# A nanobody against an Entamoeba flavodoxin-like protein

The target, a flavodoxin-like domain-containing protein from Entamoeba invadens IP1: MSFDDIKQIEQVDFDSTTNQKALIIYYSRNGHSEKIANDLHAAIPSDIVQIQEKDGMNRSSYTNYFTSFSESYLGYDYSSYLKTDNLANIAKYAALVFVGPVWCWDLCAPLKNACKEVLKTVKPTQHVFVALSLGGAGDKGSFEVLKQMFNGKAIVHDDYLSCVESAYASGALKEKFDSFVKRVLKAVEKW

The starting nanobody: QVQLVESGGGSVQPGESLRLSCQASGRIFVFLMMAWYRQAPGKQRELVARILFDGSTKYGDSAWGRFTISRDNTRNTVYLQMTSLNVEDTAVYYCNGIYADPDYPDRFYKYWGRGTQVTVSS

Here is the predicted structure of the unmutated complex.
């Protein structure tokens, strides 16, 4: 008998408690990305987690212009503010769906930091999907940042969901939304 | 739209000083950064100095100790005080600015001036 048999490694079969094949991971400052994430959660059998930052990180509307600029253009690193508790157990999911805003024509730093945390445990067989909220532009560059981070580490789907805020609110993106949902469902079929 | 207009360039002798100015005009946006870059013939454009919204500054290696960047918020103007000029400082100097759009908070705009020539020759 090996020492591994004596020291029982907890193999928690709690996948059966949720039995979800997709995990939605979102960040939202003003609620727009949260609505997209909740709409996806309603349409996709999934678990959902919110990316959170510790107290003391100021993301108020006016201040966030300066903070997000500092993160994207000057290399300032506030990743120590990331709460990581709910990002630890992601390897059991067939698909990860990242949802967040575009800031400074870039992937917002809280989501970028969450992606770095996820990369510690992600498996090459897991599928990655992205949905972005934006005022007008910057979605392509933001997606490319995320794609490059996961290059060789997961199966990144190029057909991300781009949600210009006014178009999403009006319902103009319904066909794109439904198509995105179908692609996620197809990816999780072979659980 | 923000327009950036440089002034203060010209010809000087080694050891002399120049003060470049860059005035921003147009619709008022949230200021994030103003910078001076320069490009000599056959060289890549390089950072000379930049100043952020909080007043903090950074200098390129060639400028450190000799040049000072400063801002006058009441005139929407950024200055580059250049001292102890030498021949290697001969270049076109460009003003660069980054502004946030108050109507579209996820949009940042980068603007460039047309450049001003600085020539240092004996």

The target site comprised a helical stretch from Ser61 to Leu74 and nearby residues, including Arg29, Asn30 and the segment from Val102 to Trp105. Numbering ran sequentially along each chain rather than by an antibody scheme. All structures and binding outcomes were predictions from computer models, not measurements.

Each trial mutated the nanobody and was compared with the reference, the best design up to that point. The first reference was the starting nanobody, which could not be placed reliably on the target.

## The binding loops, CDR1 to CDR3

Trial 1 changed leucine 52 to glycine in CDR2 and was predicted to give a worse binder. Glycine removes a hydrophobic side chain and loosens the backbone, but with neither design reliably docked, no particular contact could be blamed.

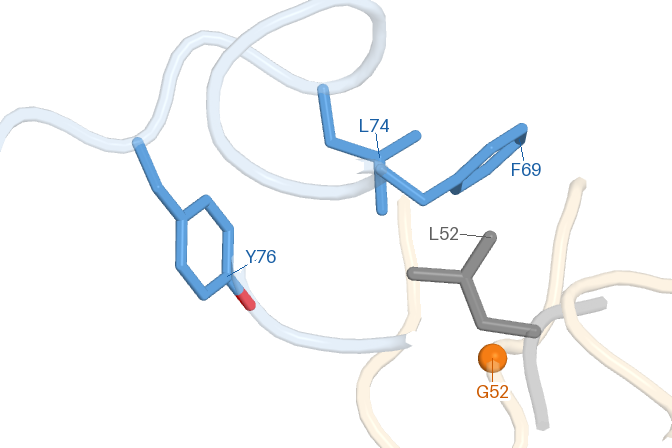
Leucine 52 to glycine near target Phe69, Leu74 and Tyr76, with the old side chain gray, the new one orange and target residues blue. The close-ups each come from a single predicted structure, whose polar contacts are dashed; the text follows the consensus of the predictions, so the two can differ.

In trial 2, predicted affinity for leucine 32 to arginine, isoleucine 98 to serine, alanine 100 to threonine and arginine 107 to tryptophan was compromised. The mutations put a charge in CDR1 and rearranged polar and hydrophobic groups in CDR3. Placement remained uncertain, and their effects could not be separated.

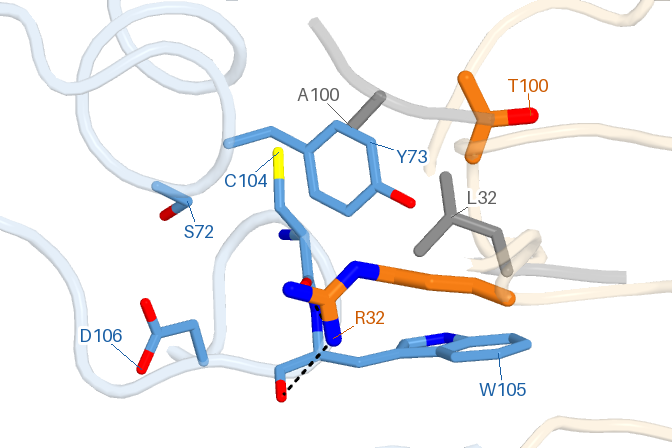
Leucine 32 to arginine and alanine 100 to threonine near target Tyr73, Cys104 and Trp105, with the old binder laid onto the new pose.

When trial 3 introduced leucine 32 to phenylalanine alone, the modelled complex was weaker. This CDR1 position stayed hydrophobic but gained a larger, rigid ring. There were no dependable contacts to explain the loss.

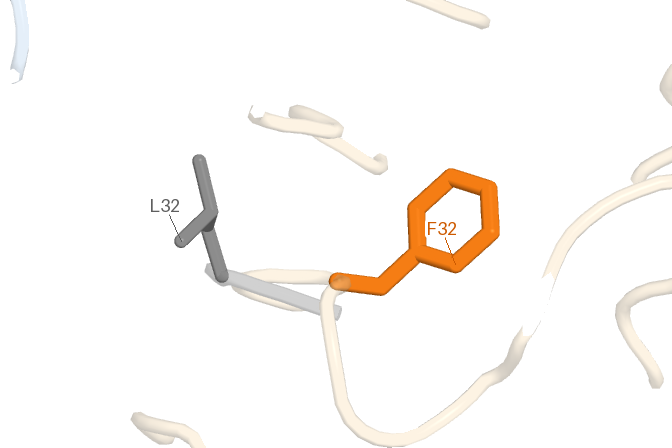
Leucine 32 to phenylalanine, with the old binder laid onto the new pose and no target residue close enough to draw.

Trial 4 combined phenylalanine 31 to glutamine, leucine 52 to arginine and phenylalanine 108 to isoleucine, giving a worse predicted binder. CDR1 and CDR3 each lost an aromatic ring and CDR2 gained a charge, again without settling on the target.

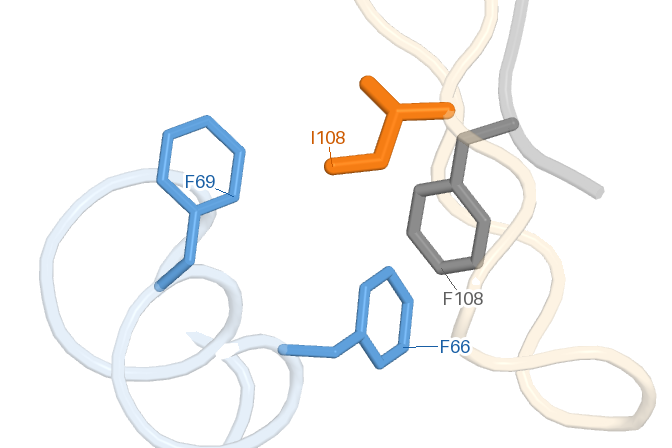
Phenylalanine 108 to isoleucine near target Phe66 and Phe69, with the old binder laid onto the new pose.

In trial 5, expected affinity for phenylalanine 53 to aspartate fell. A carboxylate is costly to bury and might have suited this aromatic site poorly, although the docking was too uncertain to confirm that. The starting nanobody remained the reference.

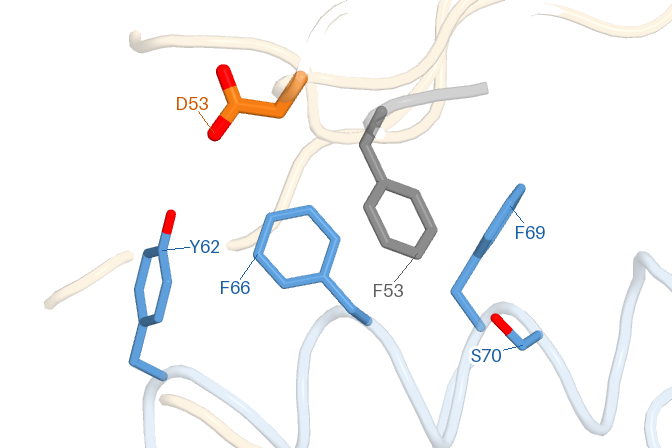
Phenylalanine 53 to aspartate near target Tyr62, Phe66, Phe69 and Ser70.

## CDR3 and the aromatic face

When trial 6 introduced aspartate 101 to glutamate, tyrosine 104 to aspartate, proline 105 to leucine and tyrosine 109 to glycine, the predicted complex was far tighter. The nanobody now had a well-defined placement. Its Asp104 formed a salt bridge with target Arg29, and its Leu105 rested against target His32 and Glu165. Binder Glu101 and Gly109 only grazed target Tyr65 and Trp105, respectively.

Charge pairing may have anchored CDR3, while losing a proline and gaining a glycine may have let it bend to fit. No single mutation could take the credit, and all four were carried into the new reference.

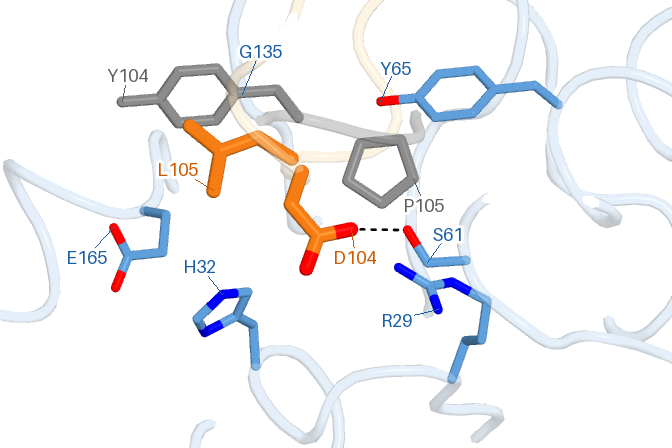
Proline 105 to leucine and tyrosine 104 to aspartate near target Arg29, His32 and Glu165, with the old binder laid onto the new pose.

Trial 7 changed phenylalanine 29 to serine, valine 30 to alanine, phenylalanine 53 to tyrosine and phenylalanine 108 to tyrosine, yielding a far worse predicted binder. In the reference, binder Phe29, Val30 and Phe53 together covered target Tyr62, Tyr65, Phe66 and Phe69. Binder Phe108 nestled among target Tyr65, Trp103, Cys104 and Trp105. The variant had no reliable placement, plausibly because it both shrank hydrophobic side chains and brought hydroxyl groups into nonpolar contacts.

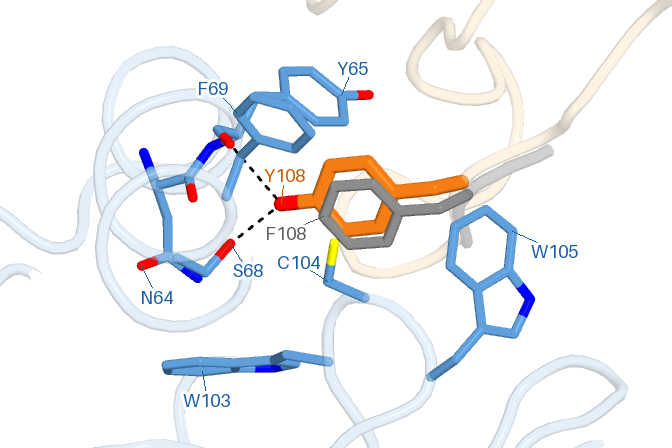
Phenylalanine 108 to tyrosine near target Tyr65, Trp103, Cys104 and Trp105.

In trial 8, predicted affinity for glutamate 101 to lysine, aspartate 103 to phenylalanine and phenylalanine 108 to tryptophan was severely compromised. The two acidic residues had only brushed target Tyr65, whereas binder Phe108 had been well surrounded. The defined docking disappeared. Tryptophan may have been too bulky, or the loss of negative charge may have disturbed CDR3.

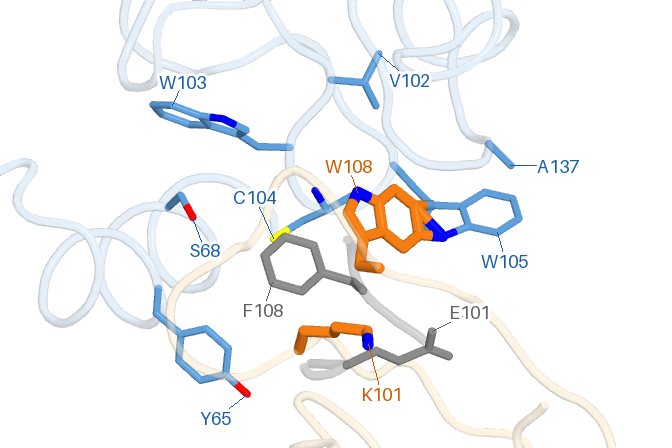
Phenylalanine 108 to tryptophan and glutamate 101 to lysine near target Tyr65, Trp103 and Trp105.

When trial 9 introduced alanine 100 to glycine, the computed complex was weaker. Binder Ala100 had leaned on target Tyr65, and glycine made a backbone hydrogen bond to it instead. CDR1 gained contacts with target Tyr65 and Phe66, but binder Val30 lost target Tyr62 and binder Phe108 lost target Trp103. Those hydrophobic losses may have outweighed the gains.

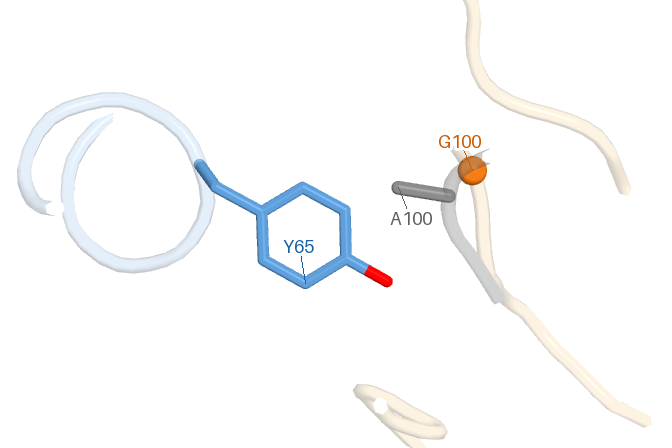
Alanine 100 to glycine beside target Tyr65.

Trial 10 combined leucine 105 to proline, arginine 107 to tyrosine and lysine 110 to arginine, and was expected to bind far worse. Binder Leu105 had lain against target His32 and Glu165, binder Arg107 against target Gly135, and binder Lys110 against target Trp105. The variant could not be docked with confidence. Restoring proline might have restricted the loop, but the other mutations could equally have contributed.

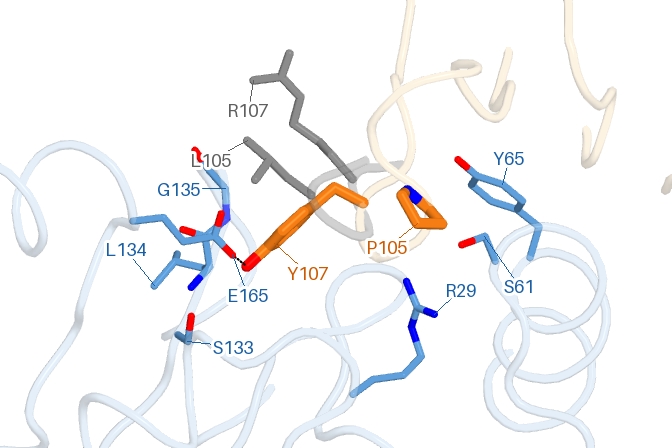
Arginine 107 to tyrosine and leucine 105 to proline near target Arg29, Gly135 and Glu165.

In trial 11, modelled affinity for glycine 109 to tyrosine was reduced. Glycine had just reached target Trp105, but the restored tyrosine found no steady partner, and the nanobody shifted. Despite new CDR1 contacts, binder Val30 lost target Tyr62, and binder Asp106 lost its packing and hydrogen bond with target Trp103. This isolated reversal suggested that Gly109 had helped in trial 6, probably through loop shape. That design remained the reference.

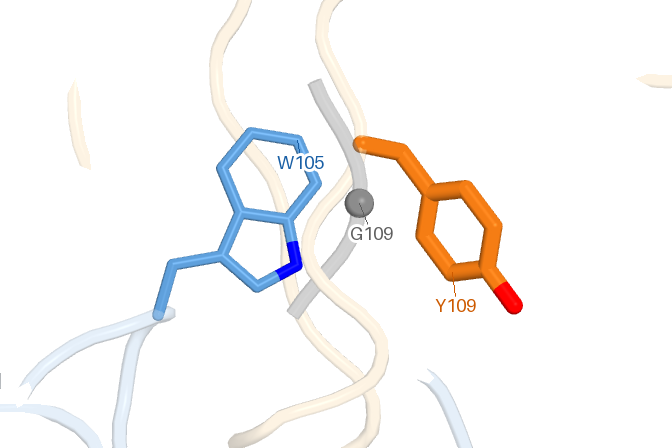
Glycine 109 to tyrosine beside target Trp105.

## Around target Tyr65 and Arg29

When trial 12 introduced valine 30 to isoleucine, leucine 52 to valine and proline 102 to glutamate, the predicted complex was tighter. Binder Ile30 kept valine's contacts with target Tyr62, Tyr65 and Phe66, and binder Val52 kept leucine's with target Phe69 and Leu74. Binder Pro102 had lacked a steady partner, but Glu102 made a backbone hydrogen bond to target Tyr65. Binder Asp103 and Asp104 also gained hydrogen bonds to target Ser61.

Replacing proline frees a backbone amide and permits new conformations, which may have seated CDR3 better, although the hydrophobic swaps could also have helped. All three mutations entered the reference.

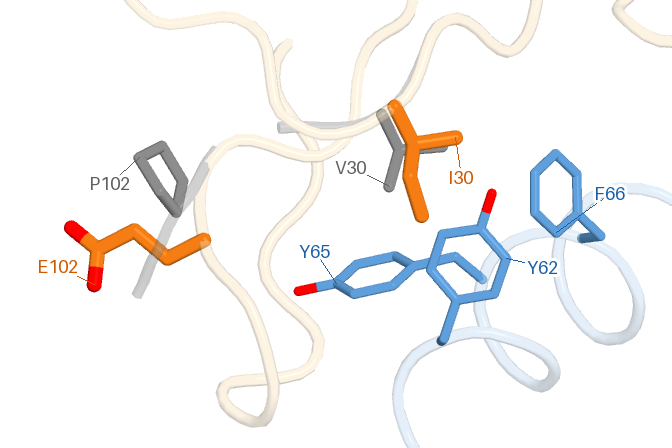
Valine 30 to isoleucine and proline 102 to glutamate near target Tyr62, Tyr65 and Phe66.

Trial 13 changed leucine 32 to valine, arginine 50 to glutamine, aspartate 104 to glutamate and arginine 107 to serine, giving a much worse predicted binder. Binder Leu32 had met target Phe66 and Phe69, while binder Arg50 had skimmed target Leu74. Binder Asp104 had engaged target Arg29 and Ser61, and binder Arg107 had reached target Tyr65 and Gly135. No dependable placement remained. Glutamate preserved the charge at 104, so its extra length or the shortened side chains elsewhere may have spoiled the fit.

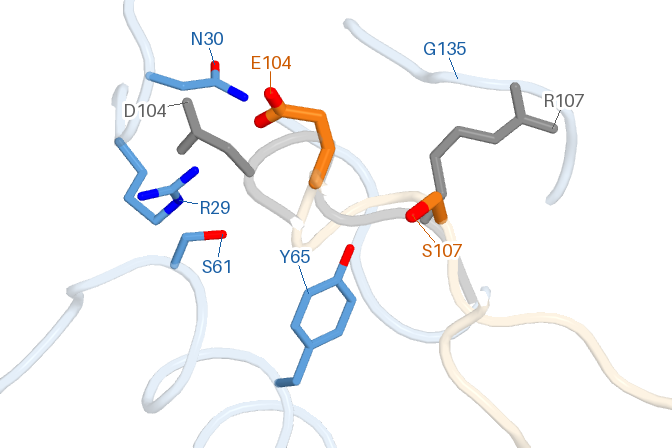
Aspartate 104 to glutamate and arginine 107 to serine near target Arg29, Ser61 and Gly135, with the variant laid onto the earlier design's pose.

In trial 14, predicted affinity for alanine 100 to glycine was improved. Alanine's packing against target Tyr65 dwindled to a light touch, but binder Asp104 gained backbone hydrogen bonds to target Arg29 and Asn30. The same mutation had been unfavorable in trial 9, so its effect depended on the surrounding sequence. With Pro102 gone, the added flexibility may have let CDR3 settle differently. Gly100 was kept in the reference.

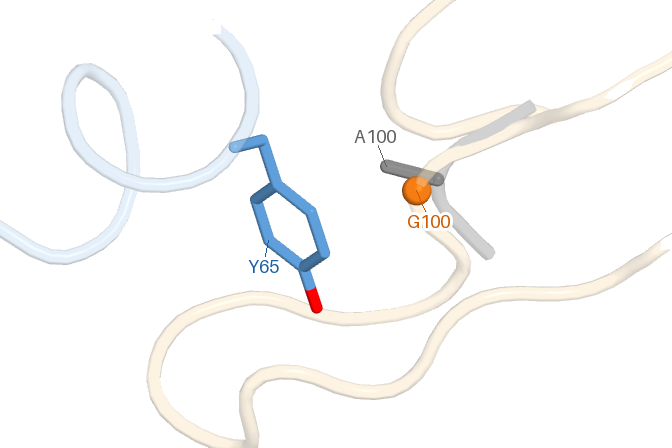
Alanine 100 to glycine beside target Tyr65.

When trial 15 introduced valine 52 to alanine, phenylalanine 53 to aspartate, aspartate 106 to phenylalanine and phenylalanine 108 to histidine, the modelled complex was far weaker. The CDR2 pair had covered target Phe66, Phe69 and Leu74, and binder Phe108 had lain against target Tyr65 and Trp103 to Trp105. Binder Asp106 had made a salt bridge to target Arg29 and hydrogen bonds to target Tyr65 and Trp103. Docking became unreliable, plausibly because hydrophobic and charged anchors were removed together.

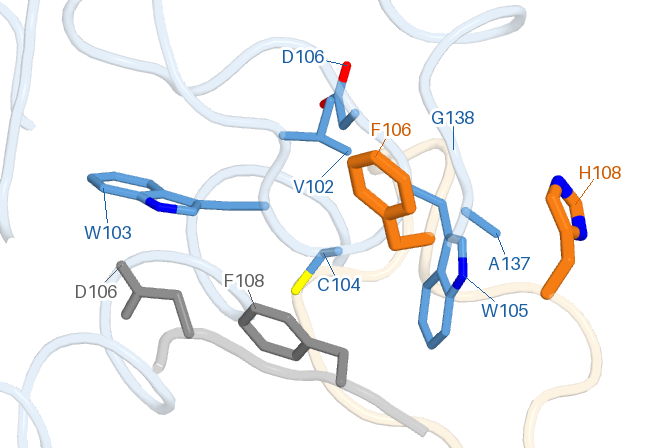
Aspartate 106 to phenylalanine and phenylalanine 108 to histidine near target Trp103, Cys104 and Trp105, with the variant laid onto the earlier design's pose.

Trial 16 combined leucine 32 to serine, glycine 100 to serine and glutamate 102 to tyrosine, and was predicted to bind much worse. All three original residues had touched target Tyr65, with binder Leu32 also meeting target Phe66 and Phe69. The variant found no clear position. A small polar serine would cover those rings poorly, although the CDR3 mutations may also have altered the loop.

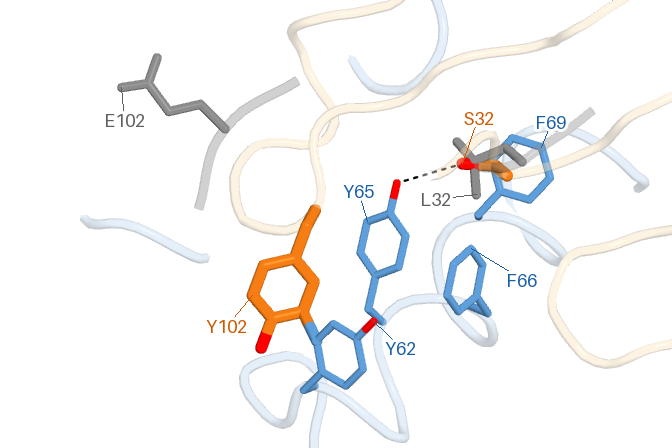
Leucine 32 to serine and glutamate 102 to tyrosine near target Tyr65, Phe66 and Phe69.

In trial 17, computed affinity for glutamate 101 to lysine dropped sharply. Glutamate had hardly met target Tyr65, whereas lysine made a backbone hydrogen bond to it, as did binder Asp104 and Leu105. However, binder Glu102, Asp103 and Asp104 lost hydrogen bonds to target Tyr65, Ser61 and Arg29, respectively. The charge reversal apparently reorganized CDR3, so even a residue with little direct contact mattered. It may also have contributed in trial 8.

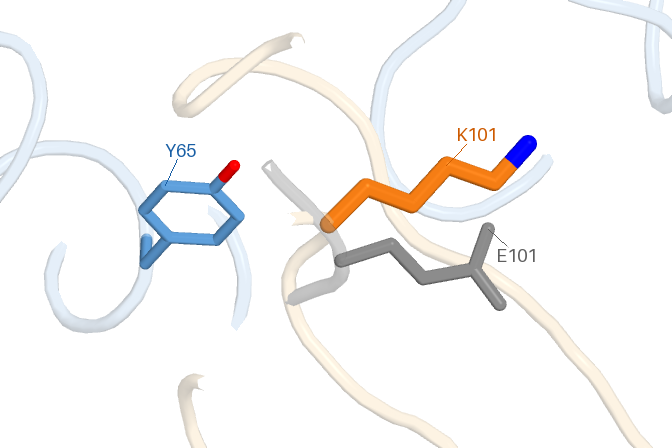
Glutamate 101 to lysine beside target Tyr65.

When trial 18 introduced leucine 32 to tryptophan, the predicted complex was far weaker. Leucine had fitted among target Tyr65, Phe66 and Phe69, but with tryptophan the nanobody could no longer be placed reliably. The large indole ring probably did not fit, consistent with the loss seen for phenylalanine in trial 3.

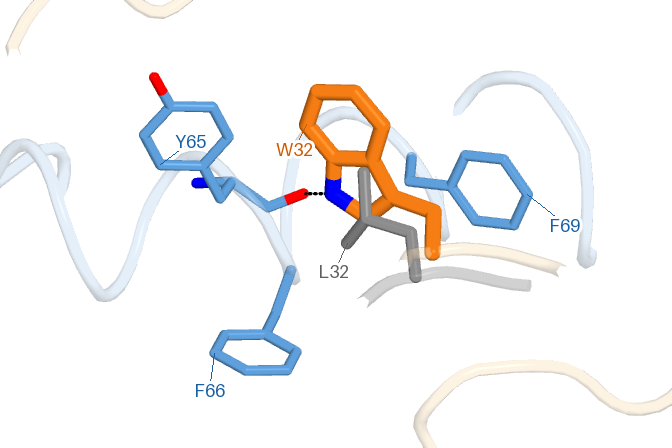
Leucine 32 to tryptophan near target Tyr65, Phe66 and Phe69.

## The whole interface

The best design came from trial 14 and carried the mutations of trials 6, 12 and 14. It had a confidently modelled interface and was predicted to bind far better than the start.

Its sequence: QVQLVESGGGSVQPGESLRLSCQASGRIFIFLMMAWYRQAPGKQRELVARIVFDGSTKYGDSAWGRFTISRDNTRNTVYLQMTSLNVEDTAVYYCNGIYGEEDDLDRFGKYWGRGTQVTVSS

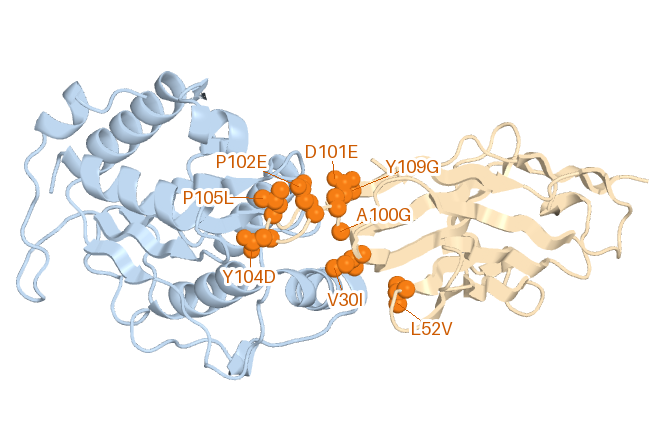
The final complex, with the target pale blue, the binder pale orange and side chains that differ from the start as orange spheres.

The predictions favored hydrophobic cover for the target's aromatic helical face. Binder Phe29, Ile30 and Leu32 gathered around target Tyr65, while binder Met33, Val52, Phe53 and Ile98 surrounded target Phe69. Binder Phe108 linked target Tyr65 to the Trp103 to Trp105 segment. Position 32 appeared to need a medium aliphatic side chain, since every replacement tried lost ground. Phenylalanine also looked preferable at 108, although it was only ever mutated alongside other residues.

At the polar edge, the models favored an acidic, adaptable CDR3. Binder Asp104 and Asp106 paired with target Arg29, and the loop made hydrogen bonds to target Asn30, Ser61, Tyr65 and Trp103. Glycine was preferred at 109, and at 100 only after the trial 12 mutations. The predictions argued against aromatic bulk at binder 32, glycine at 52, aspartate at 53, lysine at 101 and tyrosine at 109, and less directly against proline at 102 and 105.